Designing a minibinder for the strands of a Leuconostoc metallo-endopeptidase

How does a helical binder cover greasy side chains while accommodating the polar ones beside them? The target, an ImmA/IrrE family metallo-endopeptidase from Leuconostoc, poses this problem at a site built largely of strands. Its I32, V34, M43, V50 and I52 offer nonpolar surface, bordered by N45, N47, S80, T82 and the positively charged K48. Every structure and binding verdict here comes from computation, not experiment.

Target sequence: MSQNLYETNEKAIQEISEILNDKIAEFKITVISVPSDTSNADMSNINKRVIIFNPNFETSFSVPFRIAHEMSHILYGKSSETYTFSPLSKKDEEIEANLNGIRILADIFFADYYSRVQRWEYRYRFIELFDLQPITHLVEKCL

Starting binder, 78 residues: MMSRETMIRVLDRLIRIAEEDDDDDFEDAMDFFSMVAAVYNGYSPNNPISLEELREKAEESPEAAIELLKRKVEELKR

Co-folded model of the target and the binder:
């Protein structure tokens, strides 16, 4: 499905979220929504393959990226640790989750329609769509 | 603003995951128990699950830790 056919960011996010949900199911990941205090970040546990998502969590990052970041801990993490969504952390595990989360979203957003040169040309549209401005430097490393 | 009924359902689901998914490593099991406790404690910060007590129960057996978690959920139902 082509990203160029989306009329609005809202429609794009909806379709991308549906694809992301399909990947979550494919990878046998359980996402549980737990509305809680605005300071309570999303969490993931690698061994149980569980993501705790807090819809009330105050963050500038888009929901698809928050999910992709926690998915990355489960898919690519080295241990069964529990993680909290900490995209501005300097810890290696959080940087890797950012990079892999960006790659997951890029593979969905660009699919097979875009060359590497084209992905670079459209990087700011990608950043704007997923609210990735605070980690622009990491997006530029992946695209 | 989560309802009590929704929180009970969430916690029951997490506890079921702990019961049904064998965990061979103590620290892996404890890590998940701690995550469940964090969810509970975010909802009930004035009467939290003691992580020290939870760990002591998990050292006795995984079943003892699960029973502690279940007891805390039962307190919410009243």
């Amino acid at each position: 499905m082509s990203q160029n056919l989306y009329e609005t960011n809202e429609k794009a996010i909806q379709e991308i979220s549906e694809i992301l949900n399909d990947k979550i199911a494919e990878f046998k990941i359980t996402v549980i929504s737990v509305p809680s205090d605005t300071s309570n970040a999303d969490m993931s546990n690698i061994n149980k393959r569980v993501i705790i998502f807090n819809p009330n969590f105050e963050t500038s990052f888009s929901v698809p990226f928050r999910i992709a970041h926690e998915m990355s801990h489960i898919l690519y993490g080295k241990s069964s640790e529990t993680y909290t969504f900490s995209p501005l952390s300097k810890k290696d595990e959080e940087i890797e989750a950012n990079l892999n989360g960006i790659r997951i979203l890029a593979d969905i957003f660009f699919a097979d329609y875009y060359s590497r040169v084209q992905r670079w040309e459209y990087r700011y549209r990608f950043i704007e769509l997923f609210d990735l401005q605070p980690i622009t430097h990491l997006v530029e490393k992946c695209l | 603003m989560m309802s009590r009924e929704t929180m009970i359902r969430v916690l029951d689901r997490l506890i079921r995951i702990a019961e049904e998914d064998d965990d061979d490593d103590f620290e892996d099991a404890m890590d998940f128990f701690s995550m469940v406790a964090a969810v509970y404690n975010g909802y009930s910060p004035n009467n939290p699950i003691s992580l020290e007590e939870l760990r002591e129960k998990a050292e006795e057996s995984p079943e003892a830790a699960i029973e502690l978690l279940k007891r805390k959920v039962e307190e919410l139902k009243r």

The binder's first helix lays V10, L14 and I17 against the site, and its second contributes F32, M35, A38 and V39. An acidic loop between them faces target N47 and K48. Each mutant is made from, and compared with, the best design so far.

E20A is predicted to be advantageous. The glutamate in the binder's first helix has no stable contact, and alanine only grazes target K48, while binder D28 settles against target N47. These small changes do not clearly explain the gain. The swap is carried forward.

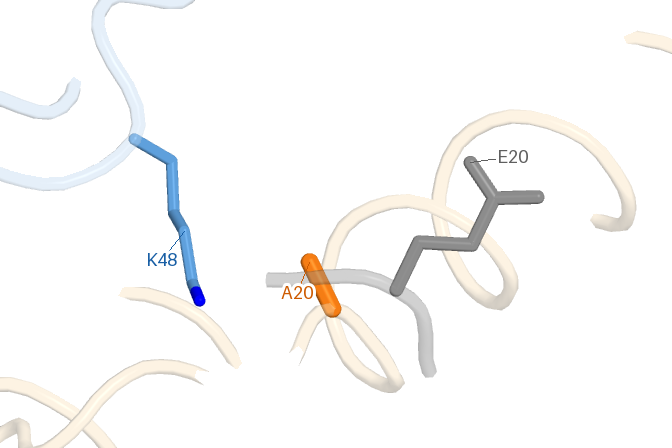
E20A beside target K48, with the old side chain in gray, the new one in orange and target residues in blue. Throughout, dashed lines are the polar contacts of just the one model drawn; only those that persist from model to model count as bonds in the text.

The prediction for M2I is that it is tolerated. Near the binder's N-terminus, methionine rests on target V34 and P35, whereas isoleucine reaches only P35. That lost contact seems to matter little, and the best design so far stands.

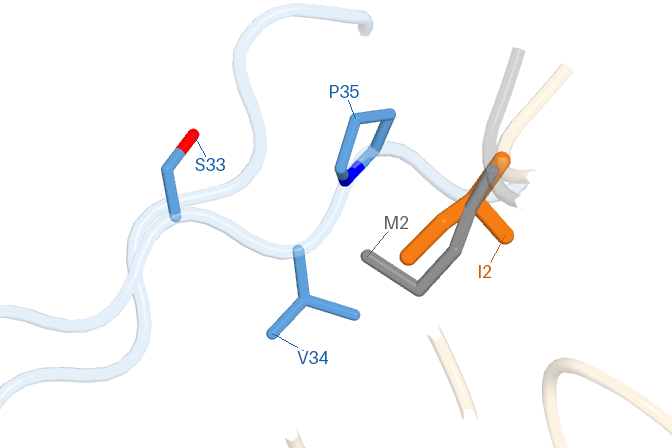
M2I near target S33, V34 and P35.

M2I/R13Y/D31N/F32D is predicted to be severely damaging, and no reliable binding arrangement emerges. Binder R13 previously lay against target I32, and F32 against target N45, K48 and V50. Replacing that aromatic ring with a carboxylate, which is costly to bury, is a plausible cause, though the swaps are not separated.

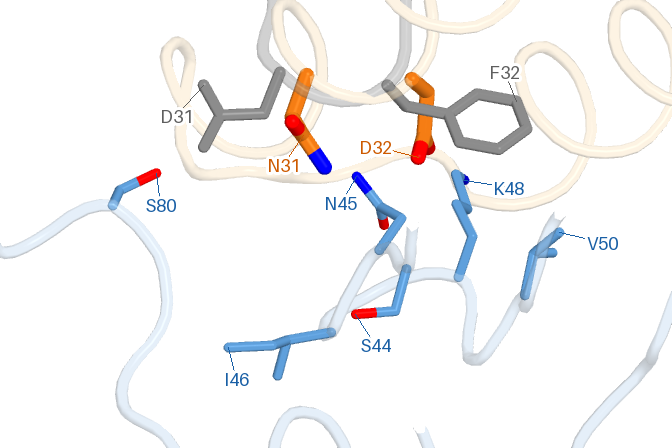
F32D and D31N overlaid on the earlier pose, near target N45, K48, V50 and S80.

For M2S/R13V/E27Q/M35F, the predicted effect is severely damaging. The binder's new F35 keeps the methionine's target neighbors M43, N45, V50 and I52 and adds S44 and T82, but the binder shifts, and its I17 and F32 leave target V50. The other swaps weaken or remove contacts. A rigid ring may fit poorly where a flexible chain lay.

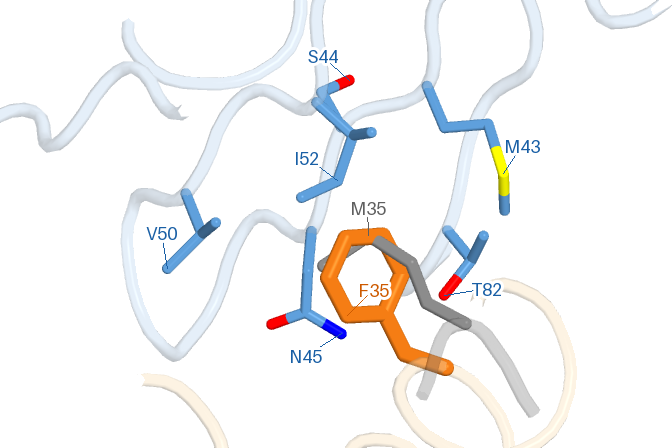
M35F among target M43, N45, V50, I52 and T82.

I17L is predicted to be tolerated, but is not kept. Isoleucine sits against target K48 and V50, which leucine only brushes. Binder D23 also replaces D24 as the salt-bridge partner of target K48. This part of the first helix apparently allows some looseness.

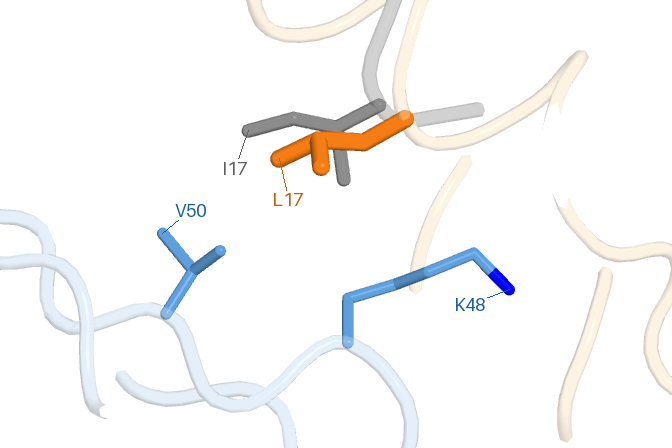
I17L next to target K48 and V50.

F32W on its own is predicted to be highly damaging. Tryptophan meets the same target residues as phenylalanine, N45, K48 and V50, yet binder V10 and L14 lose target I32, and L14 also loses I52. The larger ring probably props the first helix away, a loss that new salt bridges to target K48 do not offset.

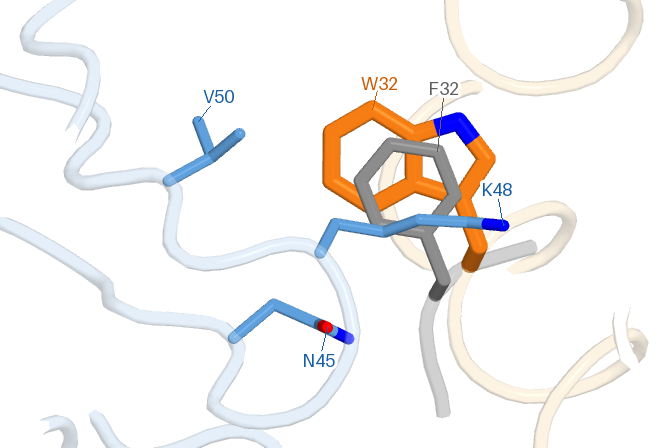
F32W against target N45, K48 and V50.

With L14A/D24K/M35R/V39N, the prediction is again severely damaging, and the binder cannot be placed with confidence. Its L14, M35 and V39 all covered target I52, and they become smaller, charged and polar, respectively. D24K also puts a positive charge where an acid paired with target K48. Any of these could contribute.

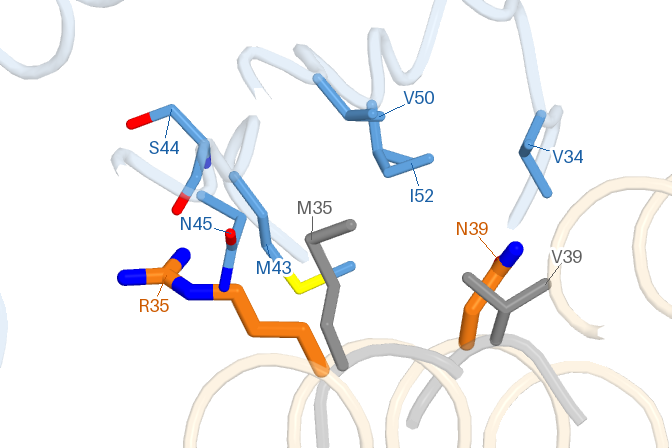
M35R and V39N overlaid on the earlier pose, near target M43, V50 and I52.

V10M is predicted to be damaging. Valine in the first helix contacts target I32, and methionine extends to V34 as well, so the extra reach does not explain the decline. A compact side chain may simply seat this helix better.

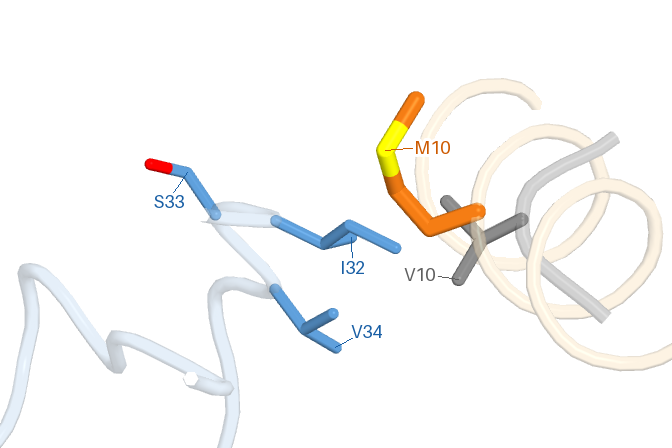
V10M beside target I32, S33 and V34.

A38T/G42N is predicted to be advantageous, and both swaps join the best design so far. In the second helix, threonine keeps alanine's contact with target M43, and asparagine reaches target N40 where glycine had no steady partner. Binder D24 also gains a hydrogen bond to target N47. Better coverage of the site's edge may help, though neither swap can be credited alone.

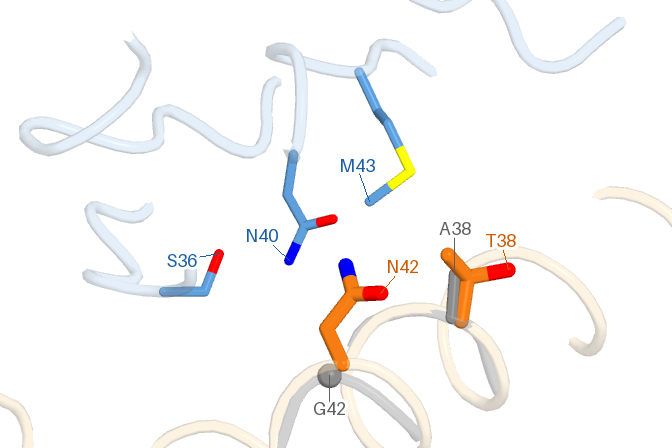
A38T and G42N near target S36, N40 and M43.

D21E/D31G is tolerated in the prediction and is not adopted. Binder E21 gains a backbone hydrogen bond with target K48, while the loop's other acids exchange contacts. Position 31 keeps its hydrogen bond to target T82, as a bond made through the backbone needs no side chain.

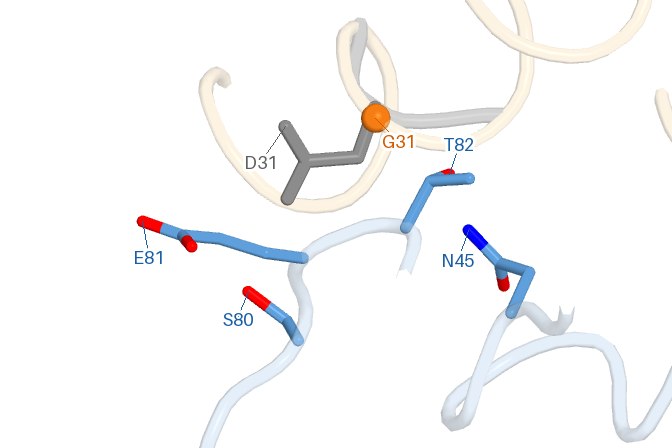
D31G near target N45, S80, E81 and T82.

Binder S44N is also predicted to be tolerated, leaving the best design so far unchanged. Neither residue at this loop position holds a contact with the target. Binder N42 loses target N40 at no evident cost, which argues against that contact being essential.

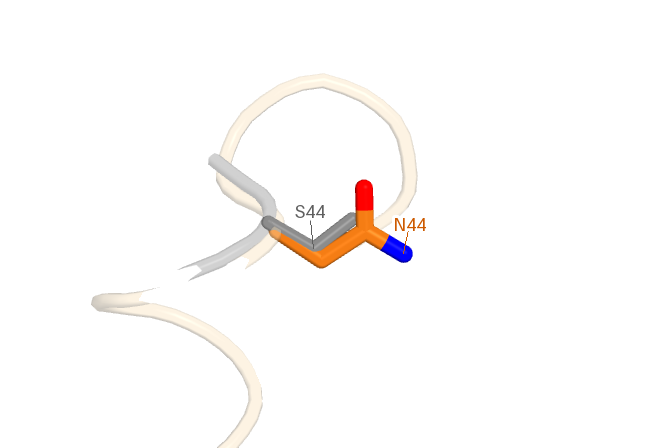
Binder S44N, with no target residue close enough to draw.

The predicted effect of D24N/V39Y is heavily damaging. Binder position 24 loses its hydrogen bond to target N47 and its salt bridge to K48. Tyrosine spreads beyond valine's partner, target I52, onto V34 and M43, while binder V10 leaves target I32 and binder F32 leaves V50. Binder D25 also comes near the like-charged target E81. Crowding at position 39 may be responsible, but is not isolated.

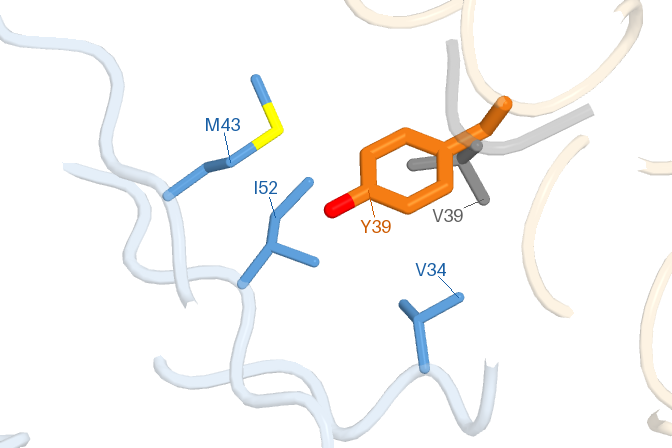
V39Y among target V34, M43 and I52.

R13F/D24N/F32L/T38S is predicted to be very damaging, and the binder docks differently. Its L32 lands on target M43, away from phenylalanine's partners, and S38 trades M43 for hydrogen bonds to target D37 and N40. Binder F13 adds target V50, but N24 gives up N47 and K48. The new contacts evidently do not replace the old fit.

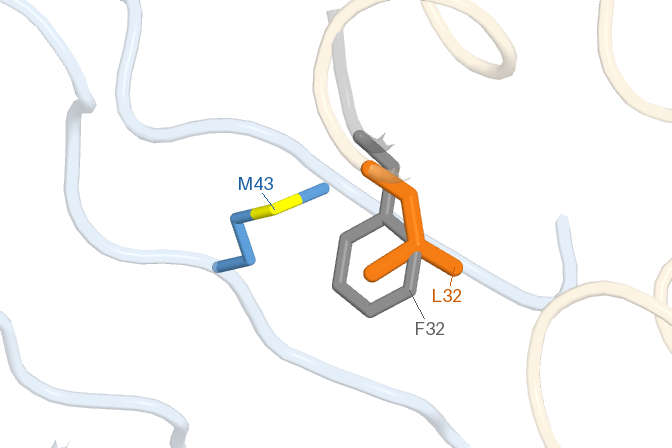
F32L near target M43, with the old binder overlaid on the new pose.

V10E/D31E comes out as damaging in the prediction. Binder E10 lies against target I32 and V34, placing a charge on nonpolar surface. E31 loses the backbone hydrogen bond to target T82 and only skims N45 and S80. Either change could account for the decline.

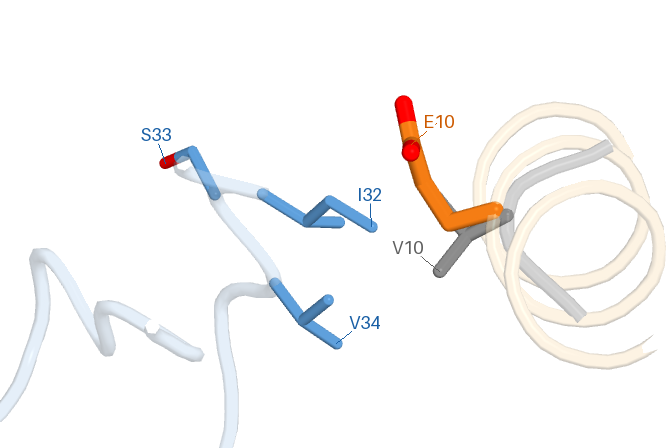
V10E beside target I32, S33 and V34.

M2S/D23I/D31G/P62Y is predicted to be advantageous, and all four swaps are carried forward. Binder I23 rests on target N47 and K48, where aspartate had no steady contact. G31 retains the bond to target T82, and Y62 just reaches K48. S2 lets go of target V34 and P35, but binder M7 and V10 take up V34. The loop loses salt bridges to target K48, while binder D21 gains a backbone hydrogen bond to it. Covering the lysine's hydrocarbon stem may be useful, although no mutant isolates D23I.

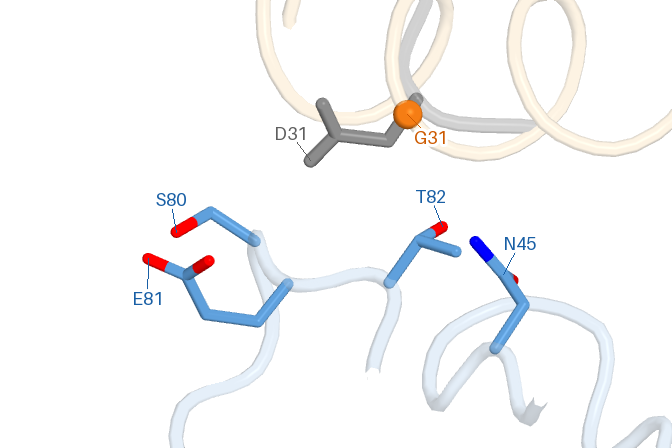
D31G near target N45, S80, E81 and T82.

V39L/Y62W is predicted to be severely damaging. Leucine adds target M43 to valine's contact with I52, tryptophan loses tyrosine's light touch on target K48, and binder D21 loses its backbone bond to that lysine. Position 39 may have little spare room, though W62 could share the blame.

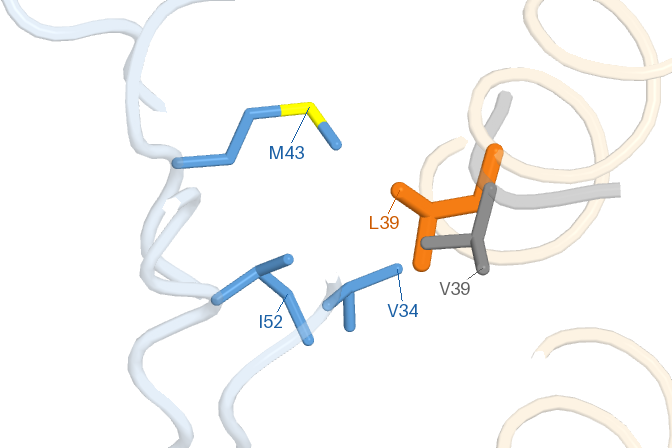
V39L among target V34, M43 and I52.

The single swap F32L is strongly damaging in the prediction. Leucine keeps target K48 but loses N45, while binder M35 leaves target V50 and binder I23 leaves N47. Since tryptophan also fares badly, phenylalanine's size and flat shape seem to support the surrounding interface.

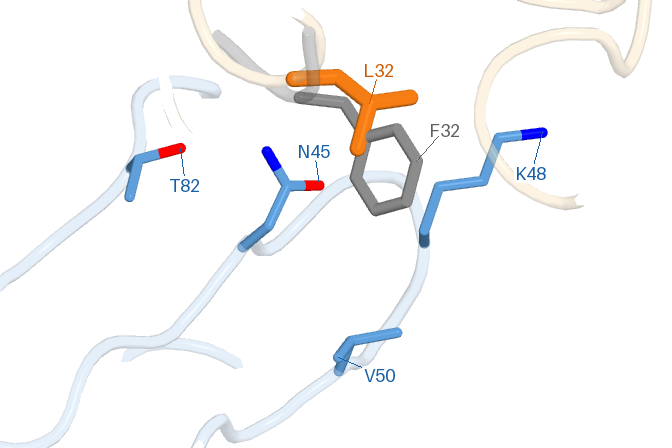
F32L near target N45, K48, V50 and T82.

L14Q/Y62F is predicted to be severely damaging, with no dependable placement of the binder. Its L14 covered target I32 and I52, which offer a glutamine amide no side-chain hydrogen bonds. That mismatch is the likelier cause, because Y62 only grazed target K48, but the swaps are not tested apart.

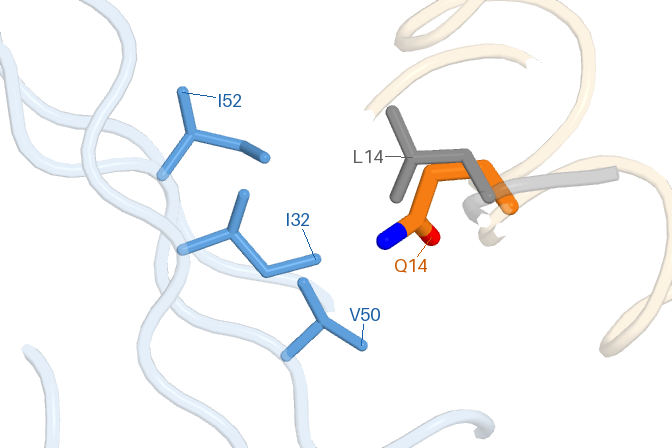
L14Q overlaid on the earlier pose, near target I32, V50 and I52.

Binder S44I is predicted to be tolerated and is not kept. Like serine and asparagine, isoleucine here makes no lasting contact with the target, so its polarity appears unimportant to the interface.

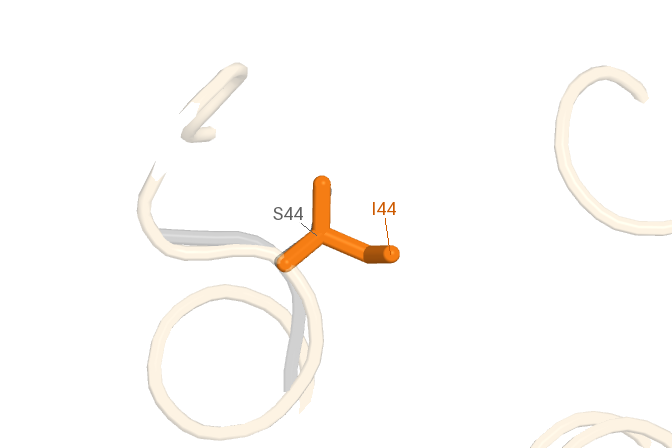
Binder S44I, with no target residue near enough to show.

The overall best design carries M2S/E20A/D23I/D31G/A38T/G42N/P62Y. It is predicted to bind far better than the start, with a confidently modelled interface.

Final binder: MSSRETMIRVLDRLIRIAEADDIDDFEDAMGFFSMVATVYNNYSPNNPISLEELREKAEESYEAAIELLKRKVEELKR

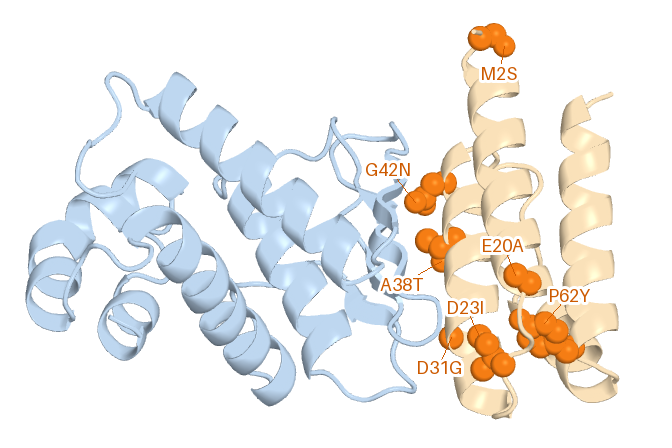
The final complex, with the target in pale blue, the binder in pale orange and side chains that differ from the start as orange spheres.

The predictions favor a binder that covers target I32, V34, M43, V50 and I52 with closely fitted nonpolar side chains. Binder F32, against target N45 and K48, has the clearest requirement, since both a larger and a smaller replacement are damaging alone. A compact valine is favored at binder position 10, and either isoleucine or leucine serves at 17. Leucine at 14, flexible methionine at 35 and valine at 39 also appear important, as may R13 on target I32, though that evidence comes from combined swaps.

At the rim, the predictions favor a design with binder I23 against target N47 and K48, T38 on target M43, and hydrogen bonds from binder D21, D28 and G31 to target K48, N47 and T82, respectively. Binder positions 2 and 44 are permissive. The predictions discourage charged or polar groups on the nonpolar patch, extra bulk at its center, and extra contacts or salt bridges gained at the expense of the fit of the two helices.